# An antibody Fv against a Bathyarchaeota Toprim domain-containing protein

The target was a Toprim domain-containing protein from unclassified Candidatus Bathyarchaeota.

Target sequence: MGVPIIVEGVNDLKALSKLNVRGDIILAKASGKTLLGLLREIEGRSKPEVILLLDFDRRGREWTRLLVENLERDRIKPNITYWRELRNLAGREVKDIEGLSTCVETLKRRVKRA

Starting Fv, numbered sequentially along each chain: VH: EVQLQQSGPVLVKPGASVKISCKASGYTFEFLDMHWVRQSNGKSLEWIGRIYPYDGDTSYKHNFKDKASLTVDKSSSTAYMELHSLTSEDSAVYYCARDFFSYWGQGTTLTVSS VL: QAVVTQESALTTSPGETVTLTCRSSTGLEAENNYANWVQEKPDHLFTGLIAGLLRRTPGVPARFSGSLIGDKAALTITGAQTEDEAIYFCALENSDYAVFGGGTKLTVL

Here is the predicted structure of the unmutated complex.
């Protein structure tokens, strides 16, 4: 499996599925899941990088802050590049189909392994 | 290798404003809060406020809401605190501290004297 | 607004185990309110010891450990050294605010 993606909940998983993003996707908002449990799931993948696509409400920021603090200690790079690009594309008038395709295809490649 | 480098000491007269900088390096600047804290005459630490560099969201302790203004420049990984309407009671050492107070700047001494 | 309470002073001897405590008036068992521990040494030298999910900051000696005991946070120094003489602050924080305790002056004799 490629680079793991952390998303908030089922709606985010559905959105990624509509973009044909398949791979190791971990839901942060699950019944009974603690932040320590999420951290262990990420560490258990034994990957040098994780993609964070958490919401920027108060809970998502708090979890992102704690994840970043602890993942950097464990030498796992938290990657937010795709969140910035996806958010920018969602807020634009449609003019750059090539840019959208490139961002989505890069994300698909990073979360899948040949 | 996380470093927080603050601007140098400041001597001003009552009523002035000052801007203190905190340049961060060695970590993911955008997704960890930057806190500002002061210590007067070896007293306990007073939390002033925090800023989340990604979106500029701020929170302040109530008594500092009209005293301090926090900003960031993401391109230079630098946080700023502007202090307004200074009085001699604002004389203290001011610190920036990374989220969870894991790393601290060296402090900026502010002296407000007539 | 929470009030964070710490012992004002503790005395220990080299080689002894000492535990500092930190209590919040609103409780520490809020799911995302973890206690952080900060050391202040002379010349205003602040070092984060325990930060983020009760973990030591890189470079902090292993004799320092953080834990939760009931509704109190604890910093334990196992085998205290003379260089551990300092003021120790407990800080509670989340994405909205932070509160410092008054600090514990630890003397090592």

All structures and effects on binding described here were computed by prediction, and none was measured at the bench.

## VH D33Y

VH Asp33, in CDR-H1, packed against target Arg65 and formed a salt bridge with it. The mutant ranked better than the starting design and was carried forward. Tyrosine kept the packing without the charge pair, while VL Asp96 lost its bridge to target Arg58. With VH Asp99 and VL Glu93 already paired to Arg65, a ring was probably more useful here than another acid.

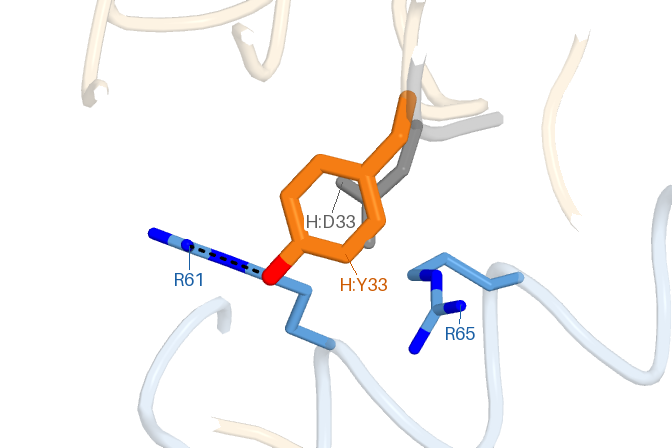
VH D33Y near target Arg61 and Arg65, with the old side chain in gray, the new one in orange and target residues in blue. Each close-up shows one of several predicted models, with close polar atoms joined by dashes; the text follows the consensus of the predictions, so the two can differ.

## VH L32V / VL R56L

VH Leu32 lay against target Arg65 and Val68, and the backbone of VL Arg56 hydrogen-bonded to target Arg73. This pair ranked far worse and was dropped. No reliable pose emerged, leaving no way to apportion the damage from this mutant alone.

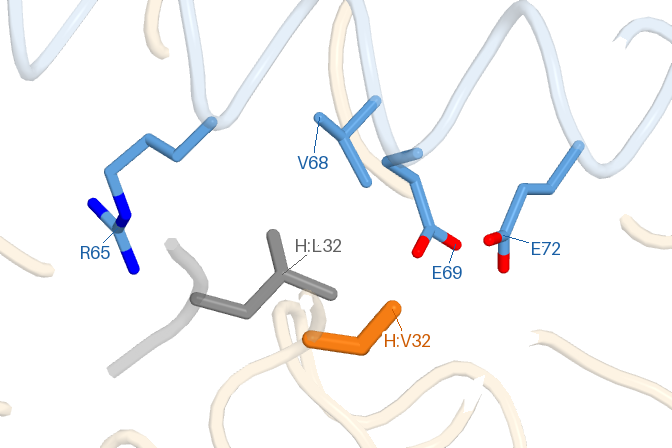
VH L32V with target Arg65, Val68, Glu69 and Glu72.

## VH Y54E / VL G52S

In CDR-H2, VH Tyr54 rested on target Phe56 and Trp83; in CDR-L2, VL Gly52 only grazed target Leu66, Asn70 and Arg73. Ranking better, the double mutant became the best design so far. VH Glu54 still packed on Trp83 and added a salt bridge to target Arg87, while VL Ser52 hydrogen-bonded to Asn70. Either new polar contact could have outweighed the loss of packing between VL Leu53 and Leu66.

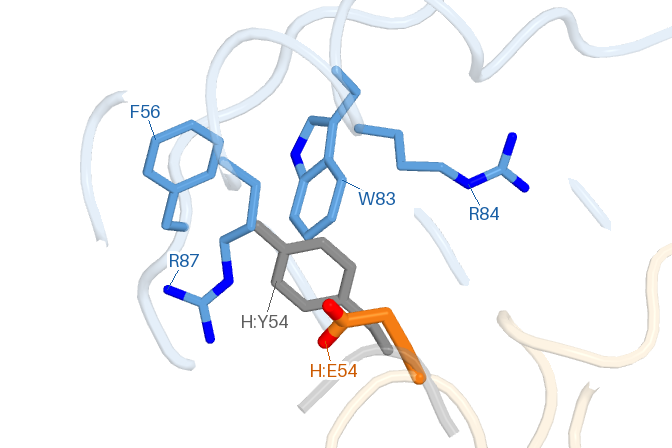
VH Y54E with target Phe56, Trp83, Arg84 and Arg87.

## VH Y33W

VH Tyr33 packed on target Arg65. With tryptophan there the design ranked worse, so tyrosine stayed. The indole also lay on Arg65, but VH Tyr52 lost its own contact with that arginine, suggesting that the larger ring crowded its neighbor.

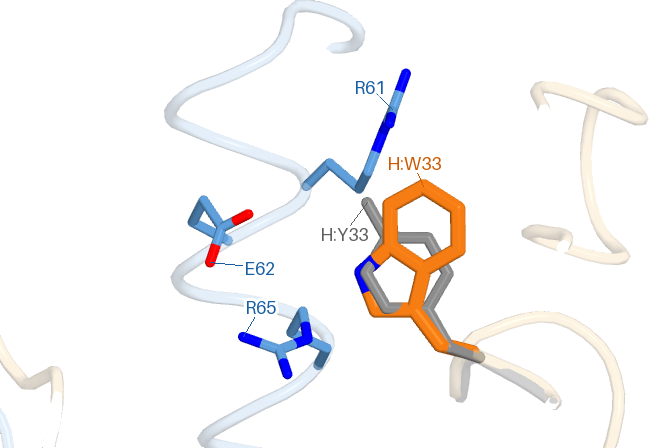
VH Y33W with target Arg61, Glu62 and Arg65.

## VL S52K

VL Ser52 made a hydrogen bond to target Asn70. The lysine mutant ranked worse and was set aside. Lysine bridged to target Glu62 and packed on Leu66, and VL Arg55 gained a bridge to target Glu43, but the Asn70 bond disappeared, as did the backbone bond from VL Ala51 to target Arg73. Flexible surface ion pairs apparently did not replace those short-range bonds.

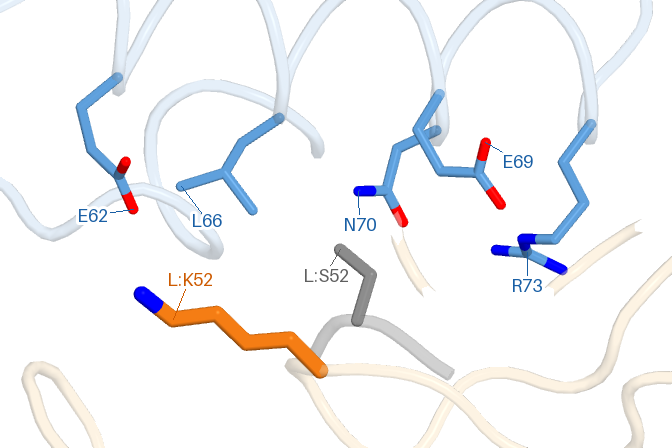
VL S52K with target Glu62, Leu66, Asn70 and Arg73.

## VH F31N

VH Phe31, in CDR-H1, sat against target Thr64, Ile80 and Trp83. Asparagine ranked far worse, and phenylalanine was retained. The new side chain touched Thr64 and Ile80 but no longer reached Trp83, and VH Tyr52 slipped off target Arg65. A short amide was probably a poor filler for this largely nonpolar patch.

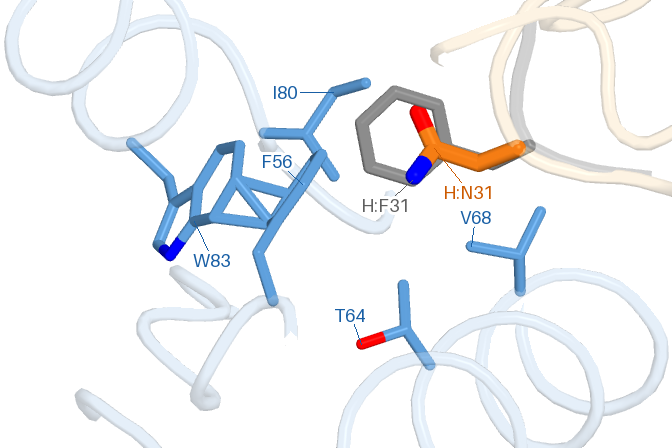
VH F31N with target Thr64, Val68, Ile80 and Trp83.

## VH Y27R

VH Tyr27 made only glancing contact with target Glu72. The arginine mutant ranked far worse and went no further, yielding no trustworthy pose. So small a contact cannot explain this; an aromatic residue here often supports the fold of CDR-H1, which may have been disturbed.

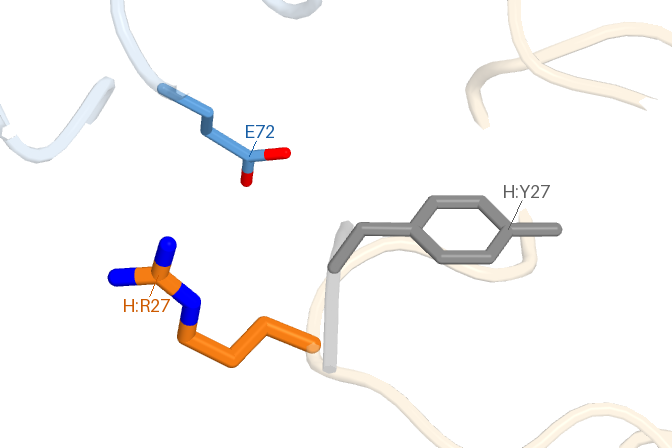
VH Y27R with target Glu72.

## VH Y33E / VL E31A

VH Tyr33 lay on target Arg65, and VL Glu31, in CDR-L1, touched target Thr34. Together the mutations ranked far worse, and neither was kept. VH Glu33 packed on Arg65 and formed a salt bridge with it, whereas VL Ala31 had no stable contact. The result agreed with the earlier preference for tyrosine over an acid, although the alanine could have contributed.

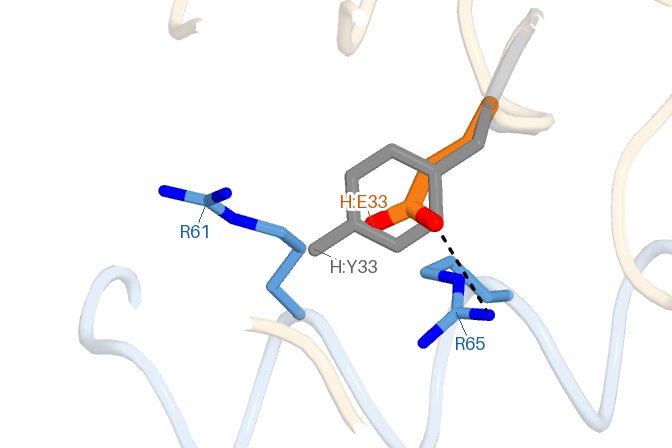
VH Y33E with target Arg61 and Arg65.

## VH L32V

VH Leu32, now mutated alone, packed against target Arg65, Val68 and Glu69. Valine ranked far worse and was discarded. It merely brushed Val68, and VH Thr28 lost its hydrogen bonds to target Glu72, while VH Asp55 picked up target Arg87. The shorter, β-branched side chain seems to have let CDR-H1 shift on the helix, which could also account for the earlier double mutant.

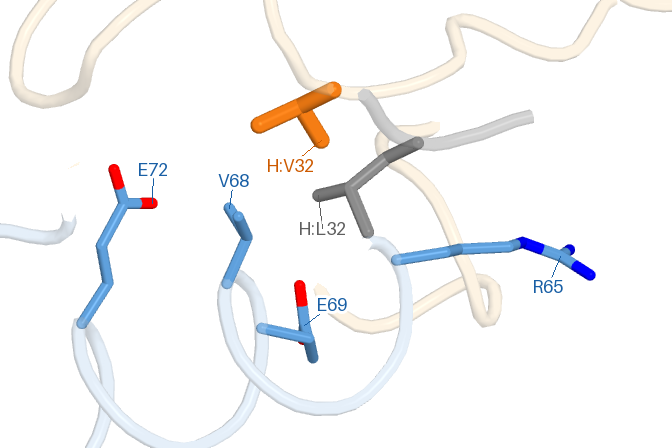
VH L32V with target Arg65, Val68, Glu69 and Glu72.

## VH D57E / VL N32H

VH Asp57 formed a salt bridge with target Arg61, and VL Asn32 lightly touched target Glu62 and Leu66. The ranking hardly moved, and the pair was not adopted. VH Glu57 reached both Arg58 and Arg61 of the target, and VL His32 packed on Trp63 and Leu66. These added contacts may have been too exposed to matter, or the mutations may have offset each other.

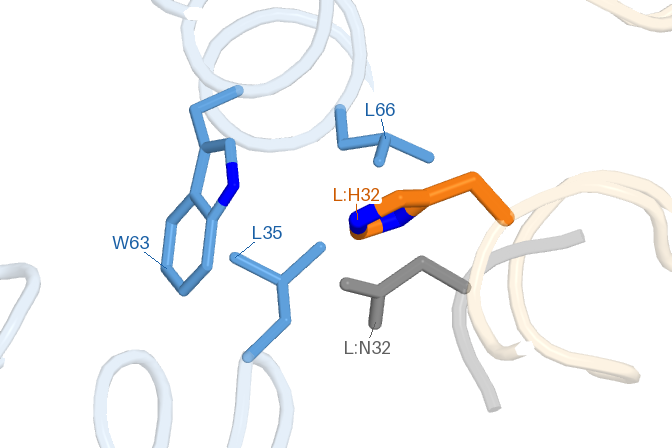
VL N32H with target Leu35, Trp63 and Leu66.

## VH L32P

VH Leu32 spanned target Arg65, Val68 and Glu69. With proline in its place the design ranked far worse, so leucine remained. Only the Val68 contact survived. Like valine, proline probably lacked the reach to cover this helix face, and it may also have strained the loop.

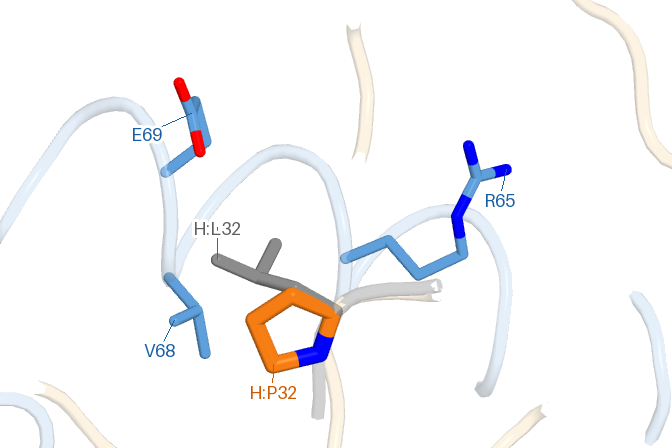
VH L32P with target Arg65, Val68 and Glu69.

## VL E31D

VL Glu31 rested against target Thr34. Aspartate ranked about the same and was not taken forward. It made no lasting contact, so touching Thr34 appeared dispensable. That made VH Y33E the likelier cause of the drop seen alongside VL E31A.

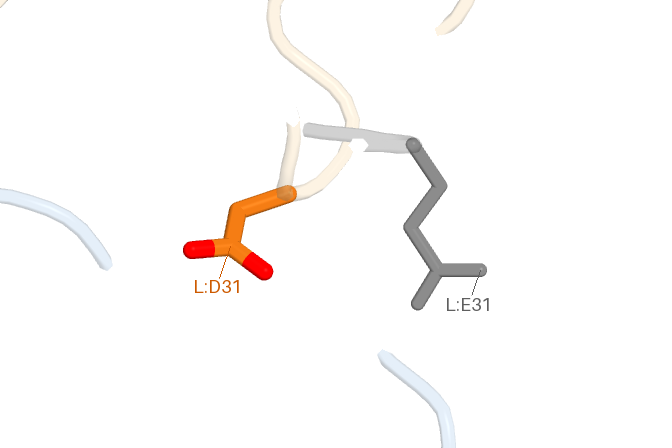
VL E31D, with the old binder laid onto the new pose and no target residue close enough to draw.

## VH D57Q / VH R98Y

Both residues made salt bridges, VH Asp57 to target Arg61 and VH Arg98, in CDR-H3, to target Glu69. The mutant ranked far worse and was abandoned. Its pose was too uncertain to interpret. Removing the charges was a plausible cause, but their separate contributions could not be resolved.

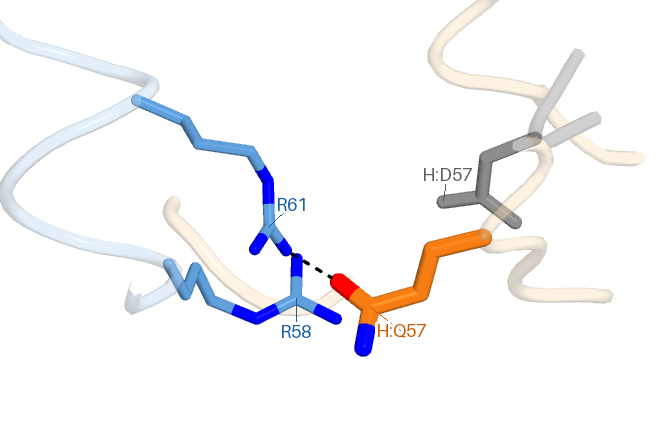
VH D57Q with target Arg58 and Arg61.

## VL R55D

VL Arg55, in CDR-L2, hydrogen-bonded to target Asn70, bridged to Asp74 and packed on Arg73 despite their like charges. Reversing its charge gave a design that ranked far worse and was not kept. The prediction settled on no dependable pose. Aspartate might have complemented Arg73, but it was presumably too short to keep the other contacts and would have repelled Asp74.

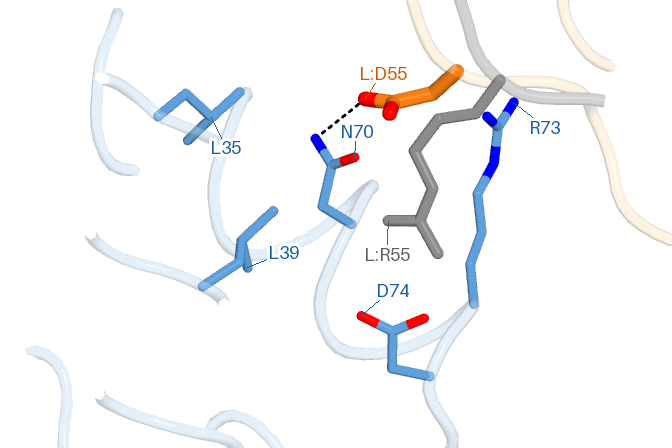
VL R55D with target Leu39, Asn70, Arg73 and Asp74.

## VH F31M

VH Phe31 covered target Thr64, Ile80 and Trp83. Methionine ranked better, giving a new best design so far. It kept the same partners, and VH Glu30 gained packing on Ile80, though VH Leu32 lost touch with target Glu69. Set beside asparagine, this suggested a need for nonpolar bulk, with a flexible chain perhaps fitting more easily than a ring.

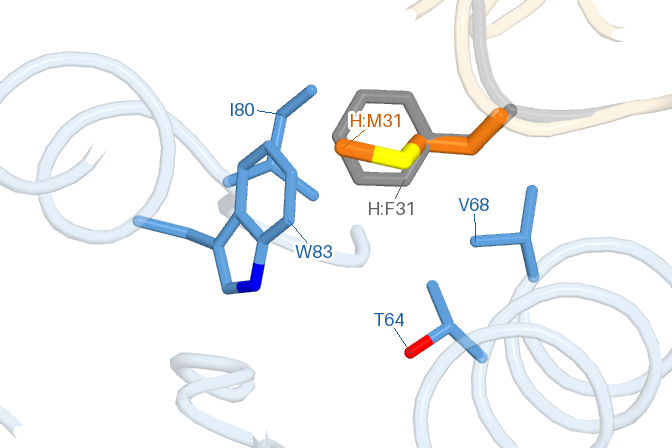
VH F31M with target Thr64, Val68, Ile80 and Trp83.

## VH S102T

VH Ser102, in CDR-H3, hydrogen-bonded to target Glu69. Threonine left the ranking essentially unchanged, and serine was kept. The new residue scarcely met Glu69, and VL Ala51 lost its backbone bond to target Arg73. Neither bond seemed essential, perhaps because VH Arg98 also held Glu69 and VL Arg55 held Arg73.

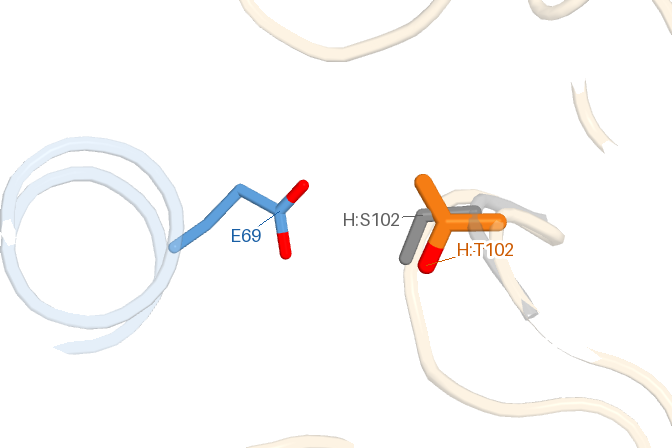
VH S102T with target Glu69.

## VH Y52L

VH Tyr52, in CDR-H2, packed against target Arg61 and Arg65. The leucine mutant ranked worse and was passed over. Leucine only skimmed Arg61, which also lost its hydrogen bond to VH Tyr33 and its salt bridge to VH Asp57. The ring had probably positioned that arginine for its other partners.

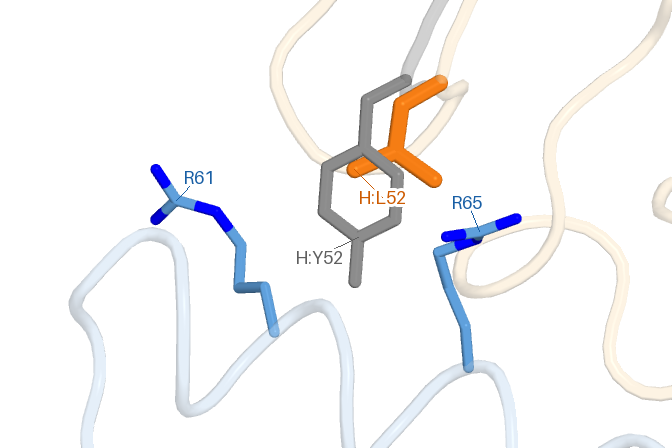
VH Y52L with target Arg61 and Arg65.

## VL E29V

VL Glu29, in CDR-L1, had no persistent contact with the target. Valine made no appreciable difference to the ranking and was not retained. It too stayed clear of the target, consistent with a position outside the interface.

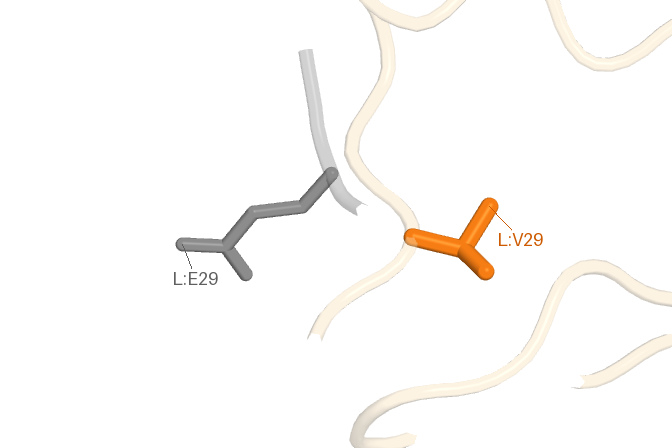
VL E29V, with no target residue close enough to draw.

## What the predictions favor

The best design overall carried VH F31M/D33Y/Y54E and VL G52S. It ranked far better than the start, with a confidently predicted interface.

Final Fv: VH: EVQLQQSGPVLVKPGASVKISCKASGYTFEMLYMHWVRQSNGKSLEWIGRIYPEDGDTSYKHNFKDKASLTVDKSSSTAYMELHSLTSEDSAVYYCARDFFSYWGQGTTLTVSS VL: QAVVTQESALTTSPGETVTLTCRSSTGLEAENNYANWVQEKPDHLFTGLIASLLRRTPGVPARFSGSLIGDKAALTITGAQTEDEAIYFCALENSDYAVFGGGTKLTVL

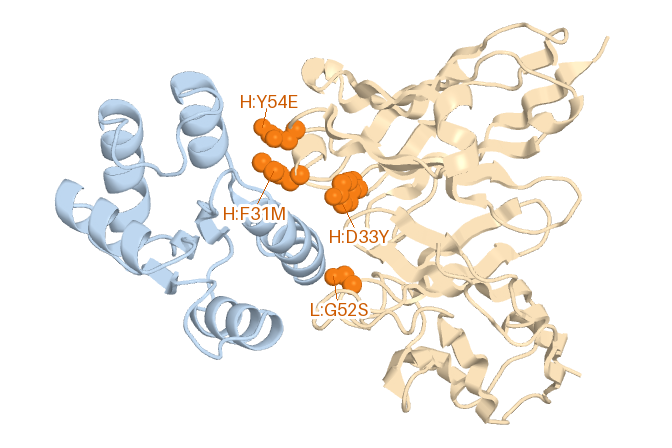
The final complex, with the target in pale blue, the binder in pale orange and side chains that differ from the start as orange spheres.

The predictions favored a binder lying along the target helix from Arg61 to Asp74. CDR-H1 needed a long nonpolar side chain at VH 31 for target Thr64, Ile80 and Trp83, and leucine at VH 32 for Arg65 and Val68. Tyrosines at VH 33 and 52 suited target Arg61 and Arg65, with acids around them: VH Asp55 and Asp57 for Arg61, VH Asp99 and VL Glu93 for Arg65.

Farther along, VH Arg98 paired with target Glu69, and VL Arg55 engaged Asn70, Arg73 and Asp74. VL Ser52 at Asn70 and VH Glu54 at Arg87 were favored as a pair. VH Phe100 on Leu66 and VL Leu53 on Leu35 and Leu36 supplied packing but were never varied.

The changes to avoid were shorter side chains at VH 32, a small polar one at VH 31, an acid or tryptophan at VH 33, leucine at VH 52, arginine at VH 27, lysine at VL 52 and charge reversal at VL 55. CDR-L1 offered no evident gain, and extra salt bridges did not improve predicted binding when they displaced well-fitted contacts.